The target was the addiction module toxin RelE from candidate phyla bacteria, possibly just one domain of it.

Target sequence: MIRVFTIQYHPGAIKDLKKISIQWQVKIKRAIKDLCSNPYRGKKLQGELDNLYAIRIWPYRVIYKIHKQEIKIIILHIGHRQGVYS

The site comprised the N-terminal segment from Met1 to Ile7, the region from Lys33 to Tyr40, and Lys68 to Ile71. The binder was an antibody Fv.

Starting sequences: VH: QVQLQQSGGGSVKPGGSLKLSCSASGFTSVIYVESWVRQTPEKRLEWVASMLSERNITYPDTVKGRFTISRDTVKNIVYLQMSSLRSEDTAMYYCVRVEGYKDYWGQGTTVTVSS VL: DVLLTQTPLSLPVSLGEQASISCRSSQSLQESDEYNYFEWYLQKPGQSPKLLIYKISNRASGVPDRFSGSGSGTDFTLKISRVEAEDLGIYYCFQVLGPQQTFGGGTKLEIK

Predicted complex (target, then binder):
Amino acid sequence: MIRVFTIQYHPGAIKDLKKISIQWQVKIKRAIKDLCSNPYRGKKLQGELDNLYAIRIWPYRVIYKIHKQEIKIIILHIGHRQGVYS
Amino acid sequence: QVQLQQSGGGSVKPGGSLKLSCSASGFTSVIYVESWVRQTPEKRLEWVASMLSERNITYPDTVKGRFTISRDTVKNIVYLQMSSLRSEDTAMYYCVRVEGYKDYWGQGTTVTVSS
Amino acid sequence: DVLLTQTPLSLPVSLGEQASISCRSSQSLQESDEYNYFEWYLQKPGQSPKLLIYKISNRASGVPDRFSGSGSGTDFTLKISRVEAEDLGIYYCFQVLGPQQTFGGGTKLEIK
């Protein structure tokens, strides 16, 4: 059957999301859901960790990992784009 | 205990219309694909509709313009509206819910198109 | 259009024997494309089809390890190392070449 990727939130990403206003949470969750049918539309992040990507929903960004064999996306971090991290 | 329960099949003359229903119960995932697959009397399997998202719906050329997949997310029902039916559309129709690598198939609904 | 050709159409077998089913695609499957993949399904008598193998060689949940899938490009094979009565039914290969979805014609596995 044709398939879409599933979403799993890392506990840290759940905490990050709860710090954000309800109106922005709706926009961010919608953008995350849209990754299910197009997981590679995000910008690939360079570094030691493989399969890390980011999408932006200004002023926020979402950092996620793609597990292609399991067709799963793990949401790792949701934060303000200006580099303020908890 | 998840279940897909199908209804709405039957016999119709060529050029007629039918609306198939597939009621979902016990599912908790919010990320899934709704598909329709038919099995001909010759036991061939044919894909006829997929809804990957509200904005990403696909059909094979054999049914495009005649079949429409839709859903009611409040009632958890997926539909296949079939129009301009032909004898070649005679088949057992399955609704299929896809959650990752878990495929859930309904029990099947028979559609017969004959003069 | 993608065409999947299964051979044989009928496979009579004794219980405990090995079975092998072939599927040939008219269009090559490229491994680098996440939206293009190959699967096997089993439809037991009186049941709907069930996913058996995904991404060529991975067993679906609950599928015994006597089932194995292999292949690449246009040529794919399903093997059953020791056929059991519960394995009887019609086997279908399936390919996604997004958004196209194509089933093979089926192979009926039956007792001699």

Binder residues are marked HC (heavy chain) or LC (light chain) and numbered sequentially along each chain; unmarked residues are the target's. All structures and outcomes came from prediction, and real binding may differ. Each variant was compared with the parent sequence, the best design up to that point.

HC S35Y replaced a CDR-H1 serine that grazed Met1 and Ile2. Relative to the parent sequence, it made a far poorer predicted binder. The variant could not be placed reliably, perhaps because the ring found no room beside the target's N-terminus.

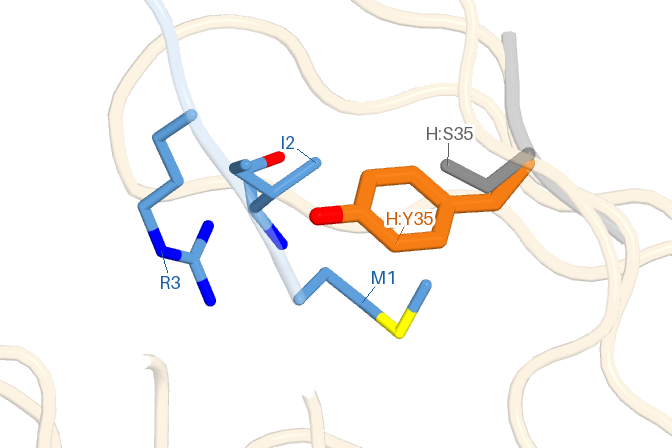
HC S35Y overlaid on the parent pose near Met1, Ile2 and Arg3, with the old side chain gray, the new one orange and target residues blue. Each close-up shows one of several predicted models, with close polar atoms joined by dashes; the discussion ignores those that don't recur across predictions.

HC K102E reversed the charge of a CDR-H3 residue at the fringe of Arg3. Predicted binding was essentially unaltered, and the edit was not kept. The glutamate also only brushed Arg3, apparently too peripheral for charge to matter.

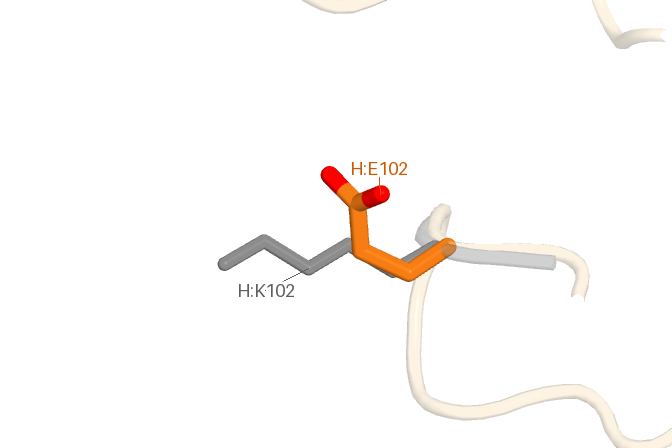
HC K102E, with no target residue close enough to draw.

HC L52G/LC P99L changed a CDR-H2 leucine lying against Ile2 and Val4 and a CDR-L3 proline grazing Ile2. Introducing the pair lowered predicted affinity sharply. No dependable pose emerged. Lost hydrophobic packing was a plausible cause, but the edits were not separated.

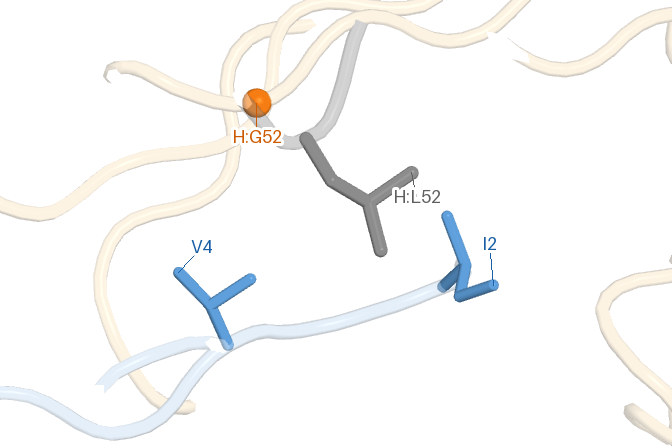
HC L52G overlaid on the parent pose beside Ile2 and Val4.

HC L52I/G100K altered that leucine again, plus a CDR-H3 glycine whose backbone hydrogen-bonded to Arg3. For this variant, predicted affinity declined. Its pose was uncertain; either isoleucine's branching or a lysine crowding the glycine's place could have been responsible.

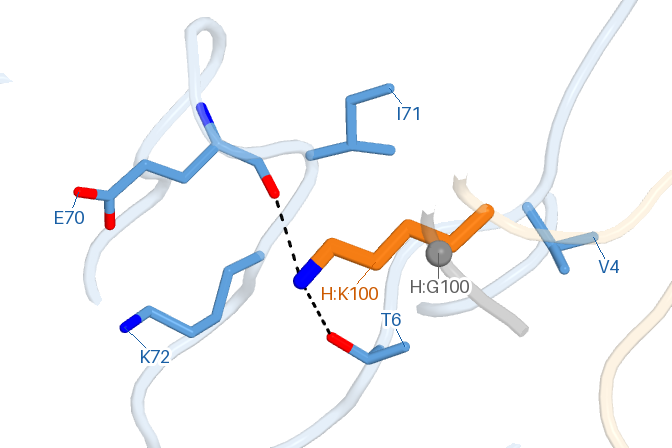
HC G100K with Val4, Thr6, Glu70, Ile71 and Lys72.

HC Y32K/N56Y changed residues that lightly touched Val4 and Ser37, respectively. The result was a poorer predicted binder than the parent sequence. The complex was unresolved, and such faint original contacts did not explain the loss.

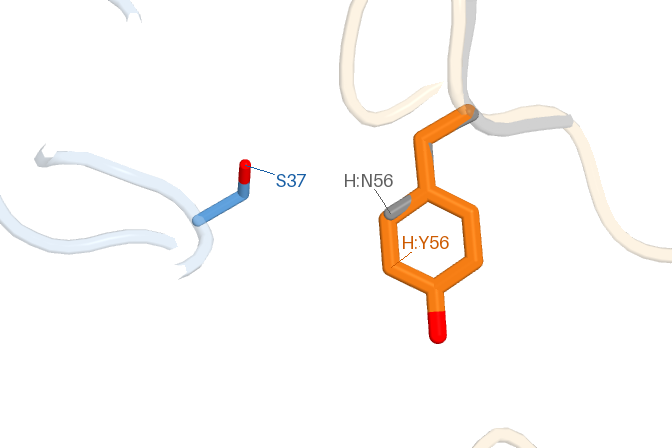
HC N56Y overlaid on the parent pose beside Ser37.

HC V33T put a hydroxyl into a CDR-H1 side chain resting against Arg3 and Val4. It reduced predicted binding. Threonine kept both contacts and hydrogen-bonded to the Ile2 backbone, suggesting that the bond did not repay the cost of burying a polar group.

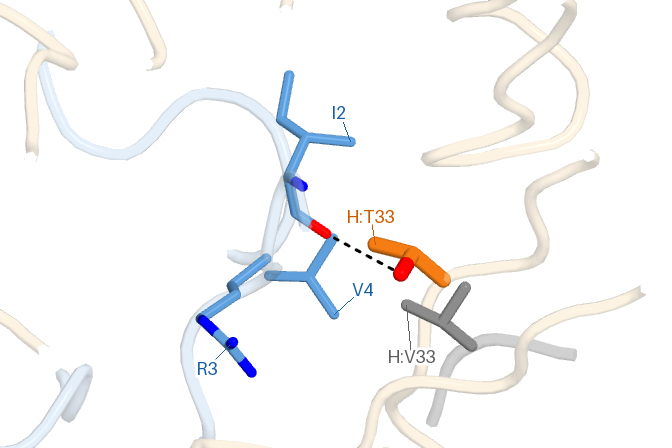
HC V33T with Ile2, Arg3 and Val4.

HC D103Y replaced the CDR-H3 aspartate that formed a salt bridge with Arg3. Introducing it greatly lowered predicted affinity. No reliable pose remained, probably because a bulky, neutral ring could not balance the arginine's charge.

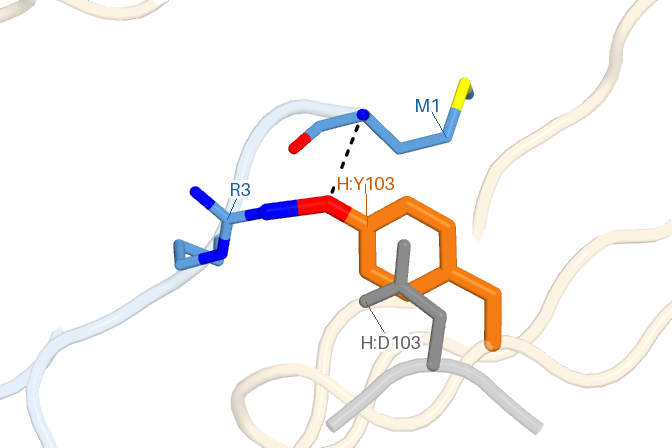
HC D103Y with Met1 and Arg3.

HC V96M lengthened a side chain that contacted Met1 at the base of CDR-H3. Predicted affinity declined. The methionine still met Met1, which gained LC Phe103 as a neighbor but lost HC Trp105, so the longer chain may have shifted it within its pocket.

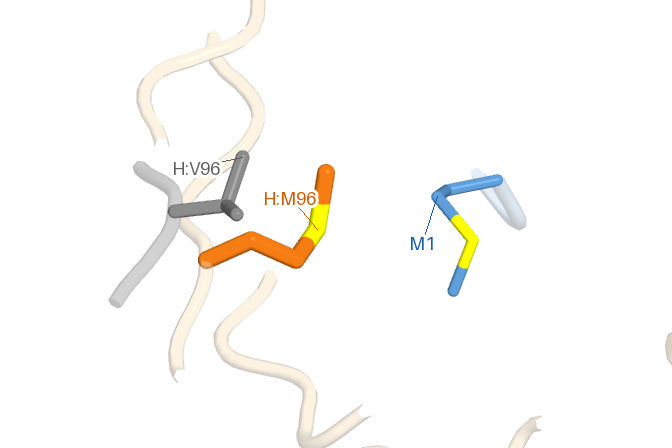
HC V96M with Met1.

LC F94L exchanged a CDR-L3 ring lying against Met1 for an aliphatic group. This made a poorer predicted binder. The pose became uncertain, hinting that Met1 needed the broad aromatic face.

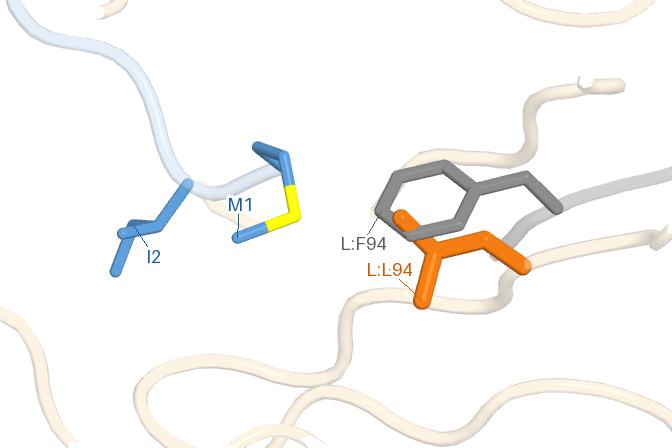
LC F94L with Met1 and Ile2.

HC Y101P replaced a CDR-H3 tyrosine that contacted Arg3, Glu70 and Ile71 and hydrogen-bonded to the Gln69 backbone. It boosted predicted binding and entered the parent sequence. Proline kept the Ile71 contact, while LC Tyr54 took up the Gln69 bond and also met Ile71. Met1 lost its contact with HC Val96 and its bond to LC Tyr37. Proline may have stiffened the loop and let the light chain approach.

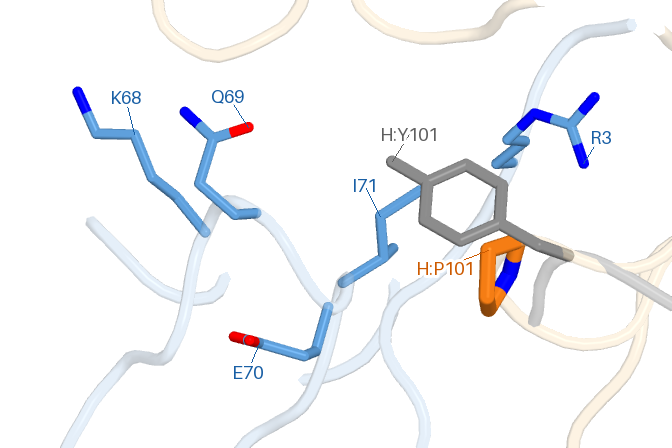
HC Y101P with Arg3 and Lys68 through Ile71.

HC S35G/P101G removed the serine side chain near Met1 and Ile2 and the new proline against Ile71. Introducing both lowered predicted affinity. HC Gly35 made no lasting contact and HC Gly101 only skimmed Arg3 and Ile71, although HC Val96 and LC Gln101 reached Met1. Added flexibility was a possible cause, attributable to neither edit alone.

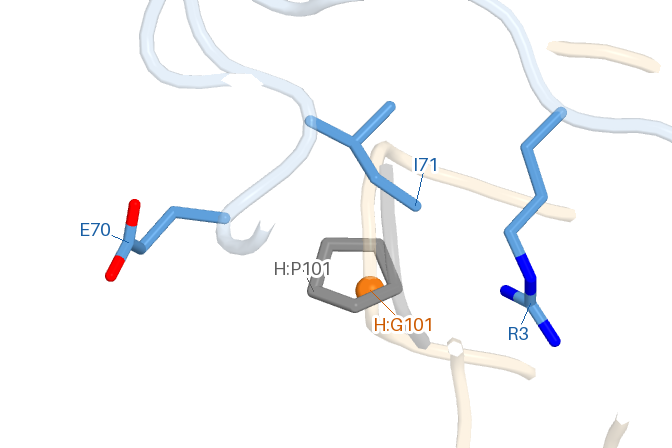
HC P101G with Arg3, Glu70 and Ile71.

LC F94Y added a hydroxyl to the ring against Met1. Predicted affinity held steady, and the parent sequence stayed. Tyrosine kept the packing and hydrogen-bonded to the Met1 and Ile2 backbone, while LC Gln101 lost its Ile2 bond and HC Val96 regained Met1. Given the leucine result, the ring seemed to be what counted.

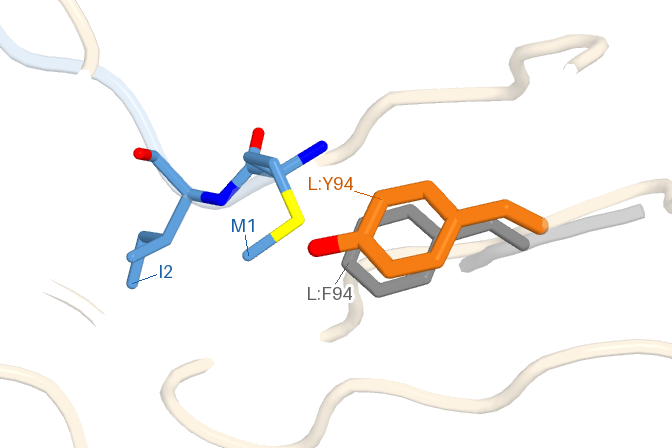
LC F94Y with Met1 and Ile2.

LC Y37N shrank a CDR-L1 residue that by then only grazed Arg3. It gave an equivalent predicted binder and was set aside. Asparagine brushed Met1 and Arg3. New hydrogen bonds, LC Glu31 to Lys68 and LC Tyr35 to Ser37, may have offset the loss of HC Pro101's Ile71 contact and LC Tyr54's Gln69 bond.

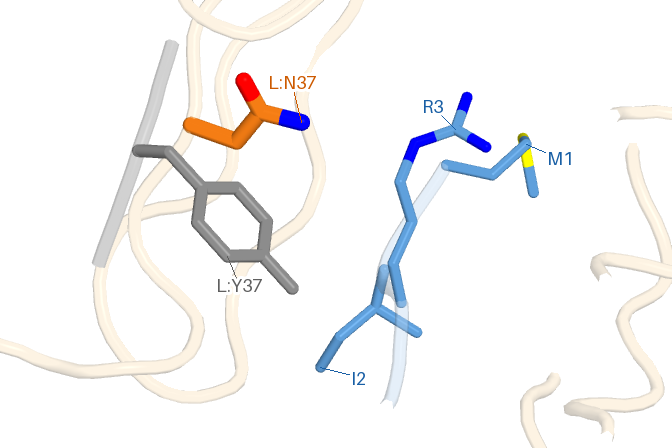
LC Y37N with Met1, Ile2 and Arg3.

LC Q101A trimmed a CDR-L3 glutamine that touched Ile2 and hydrogen-bonded to its backbone. Predicted binding did not appreciably change, so the glutamine stayed. Alanine still touched Ile2, HC Trp47 joined it, and HC Asp103 met Met1, apparently compensating for the lost bond.

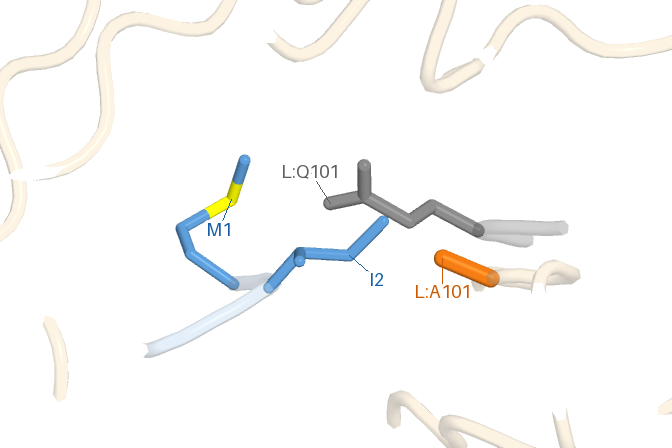
LC Q101A with Met1 and Ile2.

HC L52F enlarged the leucine against Ile2 and Val4. Introducing it raised predicted affinity, and it was carried forward. Phenylalanine left Ile2 but kept Val4 and reached Lys33 and Ser37, probably helping by bridging the N-terminal segment and the helix. Elsewhere, LC Tyr37 regained its Met1 bond and LC Val96 lost Ile2.

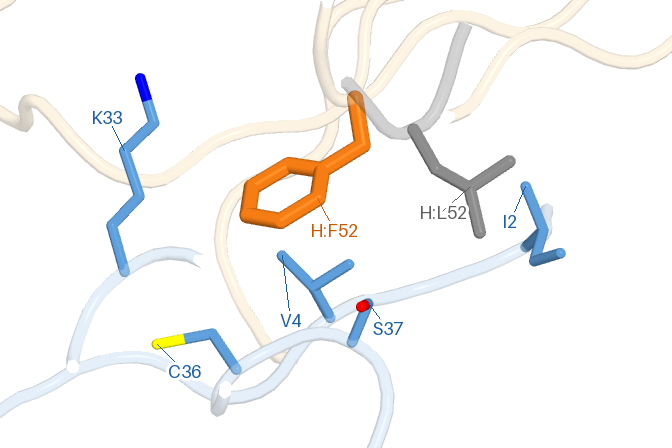
HC L52F with Ile2, Val4, Lys33, Cys36 and Ser37.

HC I31Y/V33L enlarged two CDR-H1 residues, the first touching Ile7, Lys33 and Cys36, the second Arg3 and Val4. Predicted affinity improved, and both edits joined the parent sequence. Tyrosine added Thr6 to its contacts, and leucine traded Arg3 for Ile2. HC Phe52 reached Cys36, HC Asn56 hydrogen-bonded to Ser37, and HC Gly100 formed a backbone bond with Val4. Fuller packing was the likely benefit, though neither edit was tested alone.

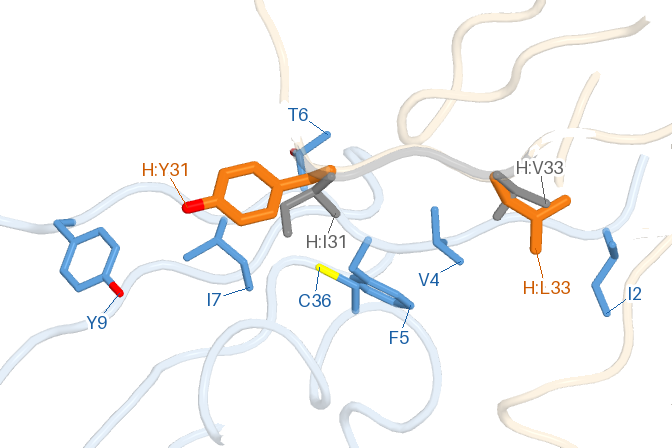
HC I31Y/V33L with Ile2, Val4, Thr6, Ile7 and Cys36.

LC Y35H/P99G changed a CDR-L1 tyrosine that lay along Asn38, Pro39 and Tyr40, hydrogen-bonding to Asn38 and the Tyr40 backbone, and a proline without lasting contact. The variant was an equivalent predicted binder and was not kept. Histidine only grazed Ser37, and glycine stayed out of contact. New contacts, HC Val30 with Lys33 and LC Glu34 with Lys68, may have compensated.

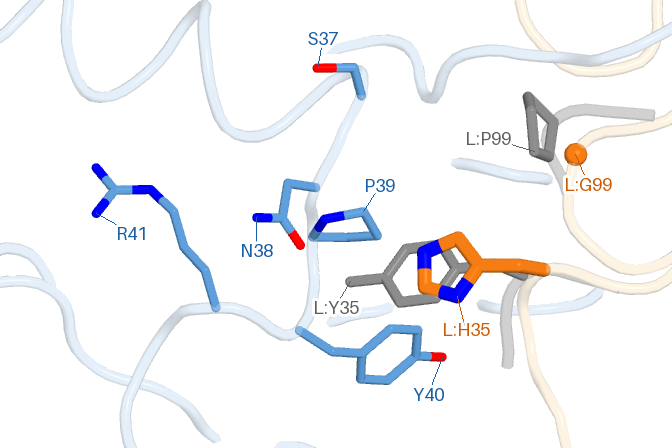
LC Y35H/P99G with Ser37 through Arg41.

The best design carried HC I31Y/V33L/L52F/Y101P and the original light chain. It had a confidently modelled interface and was predicted to bind far better than the start.

Final sequences: VH: QVQLQQSGGGSVKPGGSLKLSCSASGFTSVYYLESWVRQTPEKRLEWVASMFSERNITYPDTVKGRFTISRDTVKNIVYLQMSSLRSEDTAMYYCVRVEGPKDYWGQGTTVTVSS VL: DVLLTQTPLSLPVSLGEQASISCRSSQSLQESDEYNYFEWYLQKPGQSPKLLIYKISNRASGVPDRFSGSGSGTDFTLKISRVEAEDLGIYYCFQVLGPQQTFGGGTKLEIK

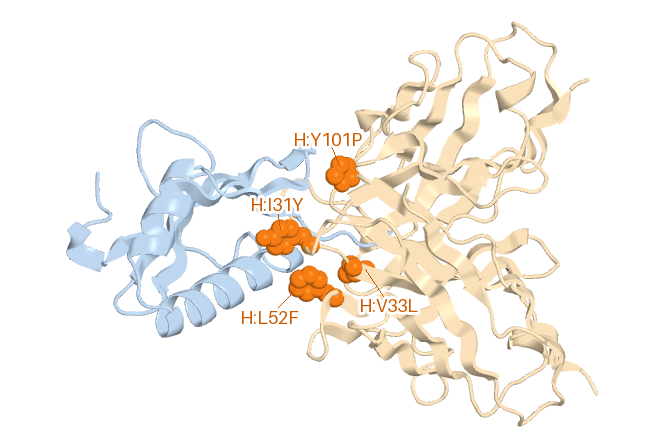
The final complex, with the target pale blue, the binder pale orange and the changed side chains as orange spheres.

Overall, the predictions favored enclosing the target's N-terminus. Met1 sat in a hydrophobic pocket including HC Val37, Val98 and Trp105, where the preferences were an aromatic ring at LC 94 and valine over methionine at HC 96. Arg3 paired with the acids HC Asp103 and LC Glu39, and with the backbone of HC Gly100. Around Val4 and the neighboring helix, the models favored phenylalanine at HC 52 and, as a pair, tyrosine at HC 31 with leucine at HC 33. Beside Ile71 they favored a compact, rigid proline at HC 101. HC 102 and LC 37 and 101 tolerated the substitutions tried. The changes to avoid were bulk at HC 35, a polar side chain at HC 33, loss of the ring at LC 94 and trading HC Asp103 for a large neutral residue.